Q: The target is a DUF4258 domain-containing protein from Thermomonosporaceae: MNPYRTVFTDEADLEVRGLPKRPSVALYDTLVEVSRDPWQRTHRDAVMGDEAFRFATFDHGDGVVHVWINEQDRIVIVQSITWIG

The starting binder is a nanobody: EVQLVESGGGVVQPGRSLRLSCAASGFTFGIQISHWVRQAPGKGLEWIGNIVNSGTTLYNPSLKSLVTISRDDSTNTLYLQMNSLRAEDTAIYYCARIDLSRGDDPEIFVSWGKGTLVTVSS

Backbone model:
């Protein structure tokens, strides 16, 4: 049971740096859970259609993070972050 | 319930630009993940890209240089700017949206517009 490696795109990195501390902590806690079991801890984006394009919620549903799962390299790529709290 | 209505389609010459609109109405609580998708004649759905509440966009890599997605929160409108149009861009263009409820176990609601036809023809 080896966690996936989590990486951020440049855009996602800027978005996380703009979060207040509390939702930022909540995001990282969620990303730890995702890294351990990304297919079970995320939802398929039904519109995009690619099974590897996923999202998860954080901070009691006030945030969403989109990720791409690279199963071959065991990487979770954080694509975007939205927080409305 | 969320209703999505696309507009701005029509006949346009190759090499030209076109902006499509998607007006949203109805109930929304939380996070919105708004998408543009198209379907060319006889083909399956092709994802163009999305935009989330933060304004961050993600694009289909094959279309990234040709399209821009934006939103106007004051009018609850989603836009698709398309440049350097080609005959293969002829398609019905749809907006779609995923709405997430608040809470620890959010509900996921998916809405689709009825589409707007873009024909690229000389």
């Amino acid at each position: 049971m080896n966690p996936y490696r989590t990486v951020f795109t440049d855009e996602a990195d800027l978005e996380v740096r703009g979060l207040p501390k509390r939702p930022s902590v909540a995001l990282y806690d969620t990303l730890v859970e995702v890294s351990r079991d990304p297919w079970q801890r995320t939802h398929r984006d039904a519109v995009m259609g690619d099974e590897a394009f996923r999202f998860a919620t954080f901070d009691h549903g006030d945030g969403v993070v989109h990720v791409w799962i690279n199963e071959q390299d065991r990487i979770v790529i954080v694509q975007s972050i939205t927080w409305i709290g | 319930e969320v209703q999505l209505v696309e507009s701005g389609g029509g006949v346009v010459q190759p090499g030209r630009s076109l902006r499509l609109s998607c007006a949203a109405s109805g109930f929304t609580f939380g996070i919105q993940i708004s998408h543009w998708v198209r379907q060319a004649p006889g083909k399956g759905l092709e994802w163009i890209g999305n935009i989330v509440n933060s304004g961050t966009t993600l694009y289909n890599p094959s279309l990234k240089s040709l399209v821009t997605i934006s939103r106007d929160d004051s009018t609850n409108t989603l836009y698709l700017q398309m440049n350097s149009l080609r005959a293969e861009d002829t398609a019905i263009y749809y907006c779609a949206r995923i709405d997430l409820s608040r809470g620890d176990d959010p509900e996921i609601f998916v809405s689709w517009g009825k589409g707007t036809l873009v024909t690229v023809s000389s």

Where do they meet?

A: Mainly along the target's strands, around Phe55, Val64 and Thr82, and at loops carrying Val47 and Asp62. Numbering is sequential along each chain, with no antibody scheme. All structures and outcomes here are computed predictions, not measurements.

Q: What does proline in place of the binder's Phe29 do?

A: Phe29, in CDR1, has no stable contact with the target. The replacement is predicted to be helpful, so this variant becomes the template, the best design so far and the basis for comparison. Proline makes no stable contact either, leaving the gain unexplained.

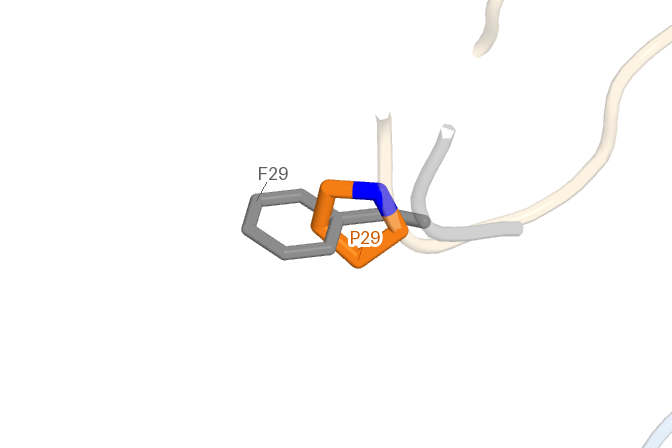
Proline (orange) in place of Phe29 (gray), with no target residue, otherwise blue, near enough to draw. These views use one predicted model apiece and draw its polar contacts as dashes; the text goes by what most predictions agree on, which may be fewer bonds.

Q: And tyrosine in place of Leu58?

A: This CDR2 leucine rests against target His66, Gln79 and Ser80. The variant is a poorer predicted binder, so leucine stays. Tyrosine trades those partners for target Phe53, which suggests the ring settles poorly in this template.

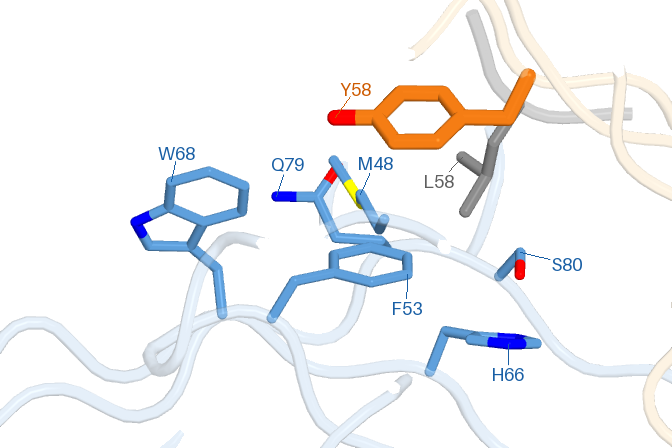
Tyrosine in place of Leu58, near target Phe53, His66, Gln79 and Ser80.

Q: What about glycine in place of Ser54?

A: Ser54, in CDR2, only grazes target Thr82 and Ile84. Glycine is predicted to strengthen binding and joins the template. It still brushes Thr82, while binder Ile33 gains packing against target Phe55. Extra backbone freedom may let the binder settle better.

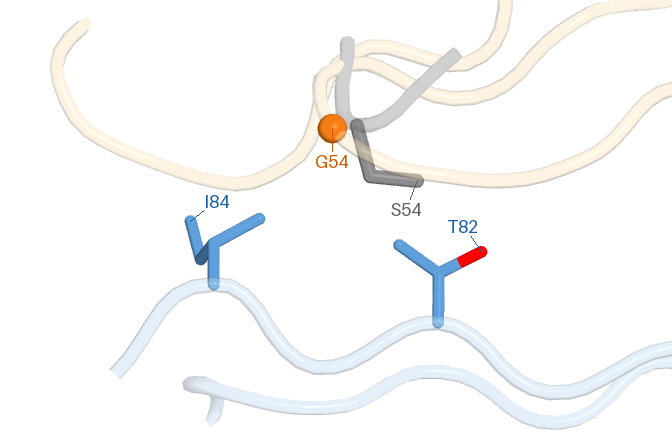
Glycine in place of Ser54, beside target Thr82 and Ile84.

Q: Suppose we combine aspartate in place of Pro29, leucine in place of Ile31, isoleucine in place of Gly55 and tyrosine in place of Leu58?

A: Pro29 and Gly55 lack lasting contacts. Ile31 lies against target Gly63, Val64 and Ile84, and Leu58 against target Phe53, His66, Gln79 and Ser80. This is a better predicted binder, and all four replacements carry forward.

Asp29 stays unengaged, Leu31 keeps the same partners, and Ile55 reaches target Thr82. Tyr58 meets target Phe53, Trp68 and Gln79, hydrogen bonding to the last two. Tyrosine's fit may depend on its neighbours, but no single replacement can take the credit.

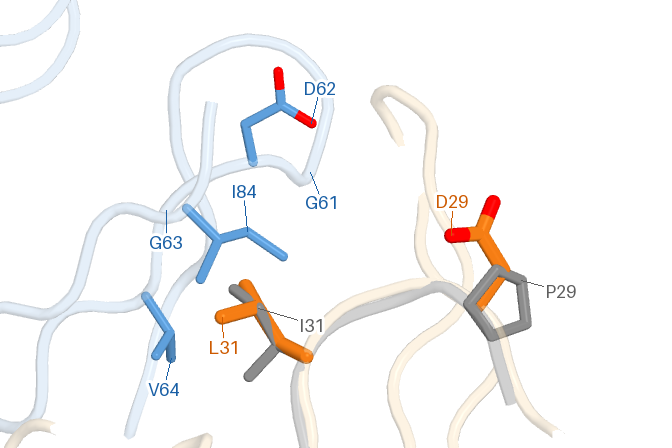
Leucine in place of Ile31 and aspartate in place of Pro29, with target Gly63, Val64 and Ile84.

Q: How does alanine in place of Gly103 fare?

A: This CDR3 glycine forms backbone-to-backbone hydrogen bonds with target His60 and Gly61. Alanine is predicted to be harmful. The bonds vanish, leaving a light touch on target Thr57, perhaps because a side chain hinders the backbones' close approach.

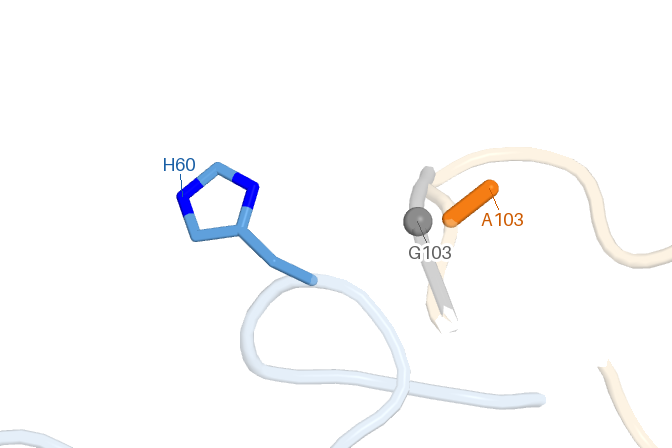
Alanine in place of Gly103, beside target His60.

Q: And leucine in place of Ile108?

A: Ile108, in CDR3, sits against target His43 and Phe55. Leucine is predicted to weaken binding greatly. It holds no steady contact, binder Pro106 and Glu107 now meet His43, and binder Gly103 loses its backbone bonds. Moving the side chain's branch point apparently rearranges the loop.

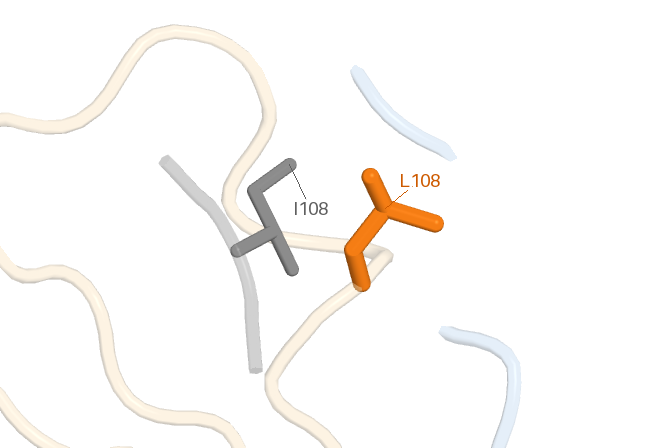
Leucine in place of Ile108, with the old binder overlaid on the new pose and no target residue near enough to draw.

Q: What happens with arginine in place of Thr56?

A: Thr56, in CDR2, hydrogen bonds to target Thr82 and the backbone of Ile81. The result is a poorer predicted binder. Arginine forms a salt bridge with target Glu15, packs against Ser80 and bonds to the Gln79 backbone, but these seemingly do not repay the loss of threonine's bonds.

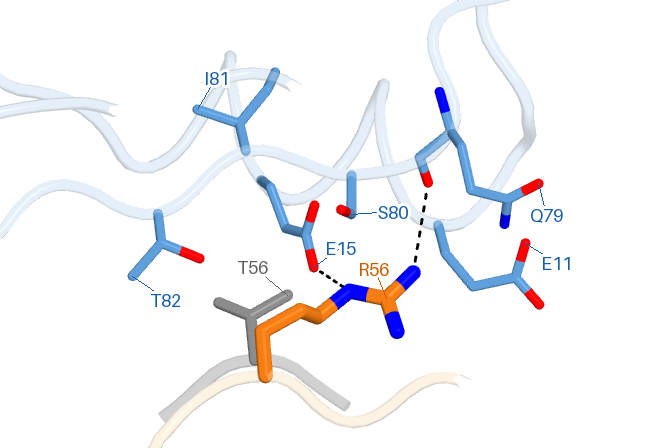
Arginine in place of Thr56, with target Glu15, Gln79, Ile81 and Thr82.

Q: What about threonine in place of Leu31, leucine in place of Tyr58, valine in place of Ile98 and isoleucine in place of Leu100?

A: Leu31 and Tyr58 have the partners described earlier. In CDR3, Ile98 covers target Asp45, Val47 and Phe55, and Leu100 covers target Phe55 and Val64. The combination is predicted to be very harmful. On the target, Thr31 retains only Val64, Leu58 only Gln79, and Val98 and Ile100 only Phe55. Thinner packing probably outweighs a new salt bridge from binder Lys64 to target Glu11.

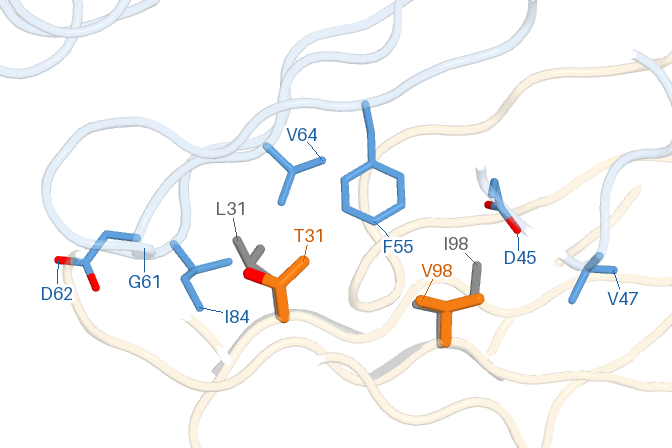
Threonine in place of Leu31 and valine in place of Ile98, with target Val47, Phe55, Val64 and Ile84.

Q: And asparagine in place of Arg102?

A: This CDR3 arginine forms a salt bridge with target Asp62. Asparagine is predicted to weaken binding. Shorter and neutral, it merely skims target His60 and Gly61. The missing charge pair is a likely cause, though binder Tyr58 also loses target Trp68.

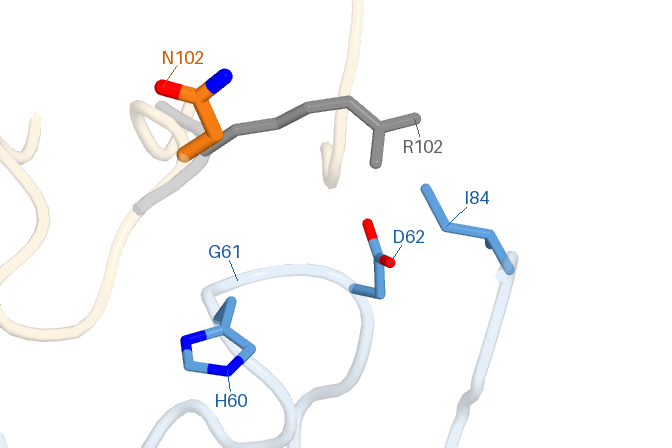
Asparagine in place of Arg102, near target His60, Gly61 and Asp62.

Q: Take serine in place of Gly30, aspartate in place of Asn50, valine in place of Ile55 and histidine in place of Arg102. What follows?

A: Gly30 grazes target Ile84, and Asn50 grazes target Asp45, Phe53 and His66. Ile55 meets target Thr82, while Arg102 pairs with Asp62. This variant is a far poorer predicted binder. Ser30 and Asp50 have no stable partners, Val55 keeps Thr82, and His102 makes no salt bridge. Losing that bridge plausibly contributes, as may binder Tyr58 parting from target Phe53 and Trp68.

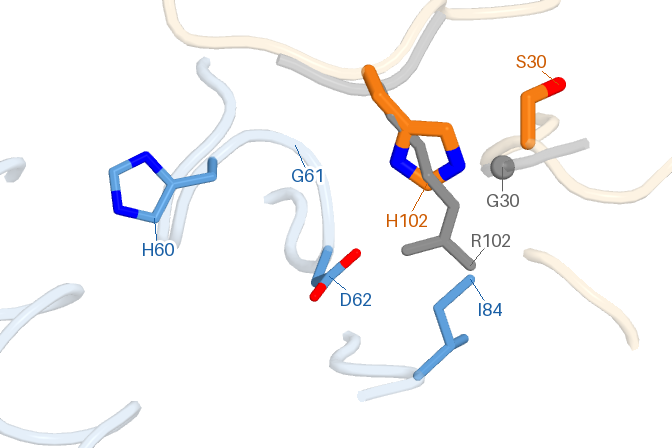
Histidine in place of Arg102 and serine in place of Gly30, with target His60, Asp62 and Ile84.

Q: How about glycine in place of Asn53, serine in place of Ile55, serine in place of Thr56 and isoleucine in place of Leu100?

A: The three CDR2 residues together engage target Ile81, Thr82 and Ile84, while Leu100 spans target Phe55 and Val64. The set is predicted to weaken binding sharply. Gly53 just brushes Thr82, Ser55 loses contact, Ser56 bonds to target Glu15 instead, and Ile100 trades target Val64 for Thr57. CDR2 probably loosens its hold, though the effects cannot be separated.

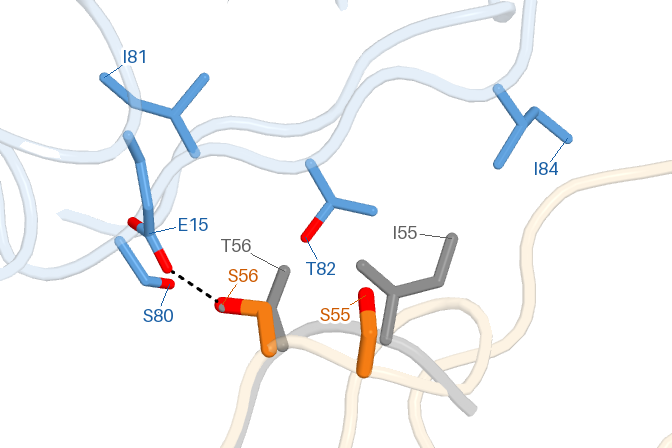
Serine in place of both Thr56 and Ile55, with target Glu15, Ile81 and Thr82.

Q: And glutamine in place of Val52, isoleucine in place of Tyr58, histidine in place of Leu100 and serine in place of Asp104?

A: Val52 leans on target Thr82, Asp104 hydrogen bonds to target His60, and Tyr58 and Leu100 sit as before. Together the replacements are predicted to be very harmful. Gln52 bonds to target Ser80 and Thr82, but Ile58 lacks tyrosine's bonds, His100 leaves target Phe55 and Val64 for Thr57 and Gly61, and Ser104 disengages. The losses seem to outweigh the new bonds.

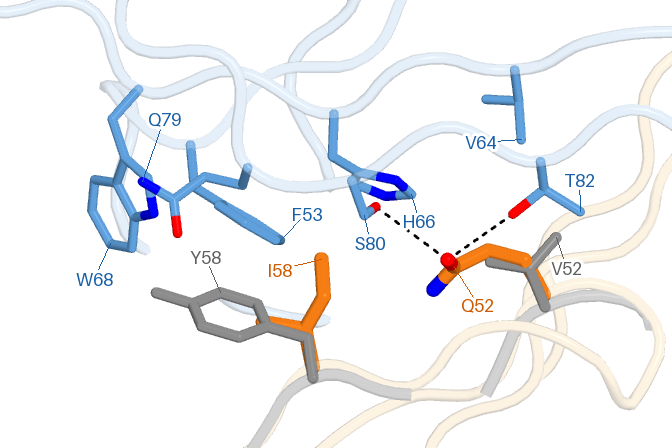
Isoleucine in place of Tyr58 and glutamine in place of Val52, with target Phe53, Trp68, Ser80 and Thr82.

Q: What does tyrosine in place of Thr56 do?

A: Threonine supplies those bonds to target Ile81 and Thr82. Tyrosine gives a much poorer predicted binder. It lies against target Glu15 and Ser80 and bonds to Gln79, presumably because its hydroxyl sits too far out to take over threonine's role.

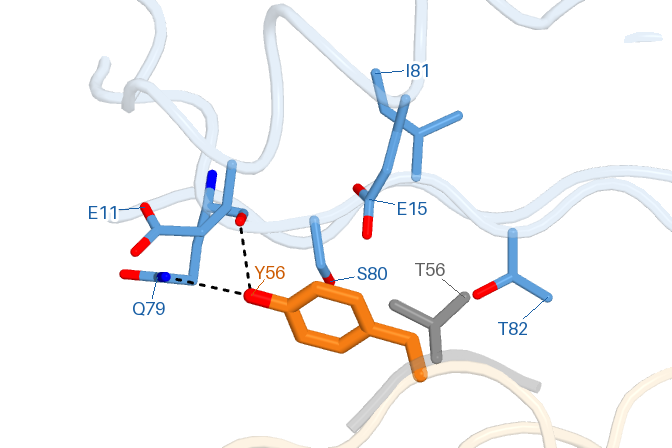
Tyrosine in place of Thr56, with target Glu15, Gln79, Ser80 and Thr82.

Q: What of tyrosine in place of Val52, valine in place of Thr56, phenylalanine in place of Tyr58 and serine in place of Asp104?

A: Val52 and Thr56 share target Thr82, Tyr58 bonds to target Trp68 and Gln79, and Asp104 to target His60. This set is predicted to weaken binding severely. Val56, Phe58 and Ser104 make none of the old hydrogen bonds. Tyr52 occupies target Gly63, Val64 and Ile84, apparently displacing binder Leu31. Any of these could contribute.

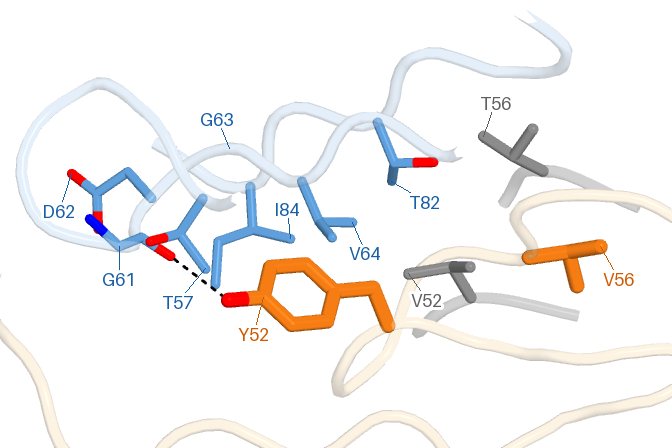
Tyrosine in place of Val52 and valine in place of Thr56, with target Gly63, Val64, Thr82 and Ile84.

Q: And histidine in place of Gly103?

A: Glycine pairs with the backbone of target His60 and Gly61. The replacement is predicted to be harmful. Histidine only brushes those residues and Thr57. As with alanine, the backbone bonds disappear, suggesting they depend on glycine's size or flexibility.

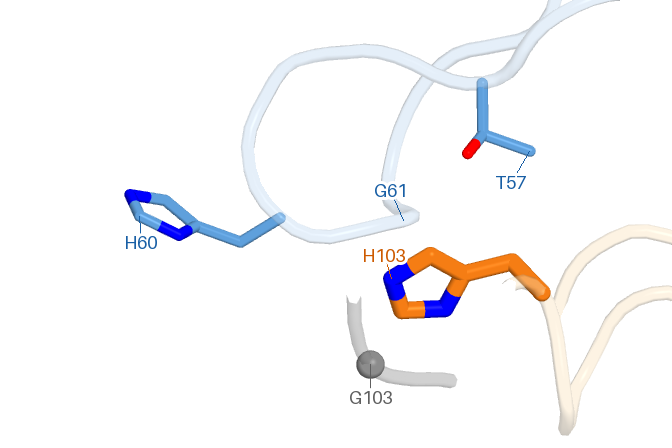
Histidine in place of Gly103, with the old binder overlaid on the new pose near target Thr57, His60 and Gly61.

Q: What about glycine in place of Thr56?

A: Again, threonine bonds to target Ile81 and Thr82. The variant is a poorer predicted binder. Glycine keeps only a faint contact with Thr82, so the lost bonds probably matter even when no bulk is added.

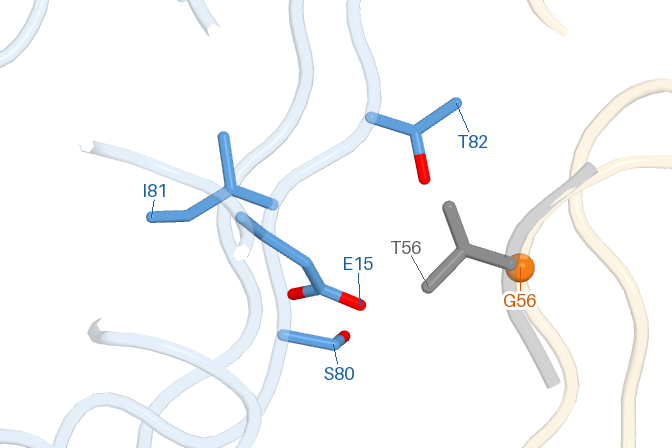
Glycine in place of Thr56, near target Ile81 and Thr82.

Q: Which design ranks highest?

A: The template with Asp29, Leu31, Gly54, Ile55 and Tyr58, a far better predicted binder than the start, with a confidently modelled interface: EVQLVESGGGVVQPGRSLRLSCAASGFTDGLQISHWVRQAPGKGLEWIGNIVNGITTYYNPSLKSLVTISRDDSTNTLYLQMNSLRAEDTAIYYCARIDLSRGDDPEIFVSWGKGTLVTVSS

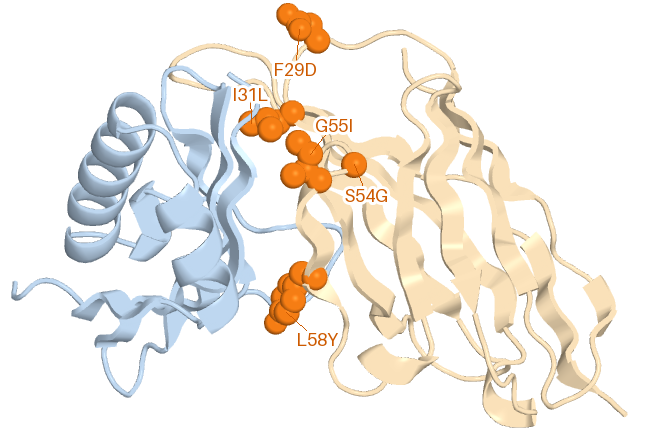
The final complex, with the target pale blue, the binder pale orange and side chains that differ from the start as orange spheres.

Q: So what does this target want from a binder?

A: Single replacements give the clearest guidance. The predictions favor Thr56 for short-reach hydrogen bonds to target Ile81 and Thr82, a long, positive Arg102 opposite target Asp62, Gly103 for backbone pairing, and beta-branched Ile108 against target His43 and Phe55.

Less certainly, combined variants favor aliphatic side chains at binder positions 31, 52, 55, 98 and 100, covering the target's Val47, Phe55, Val64, Thr82 and Ile84. Glycine is favored at binder position 54, while Tyr58 appears in an improved variant only alongside other replacements.

The predictions argue against adding a side chain at 103, treating leucine and isoleucine as interchangeable, or trading Thr56's bonds for new contacts farther away.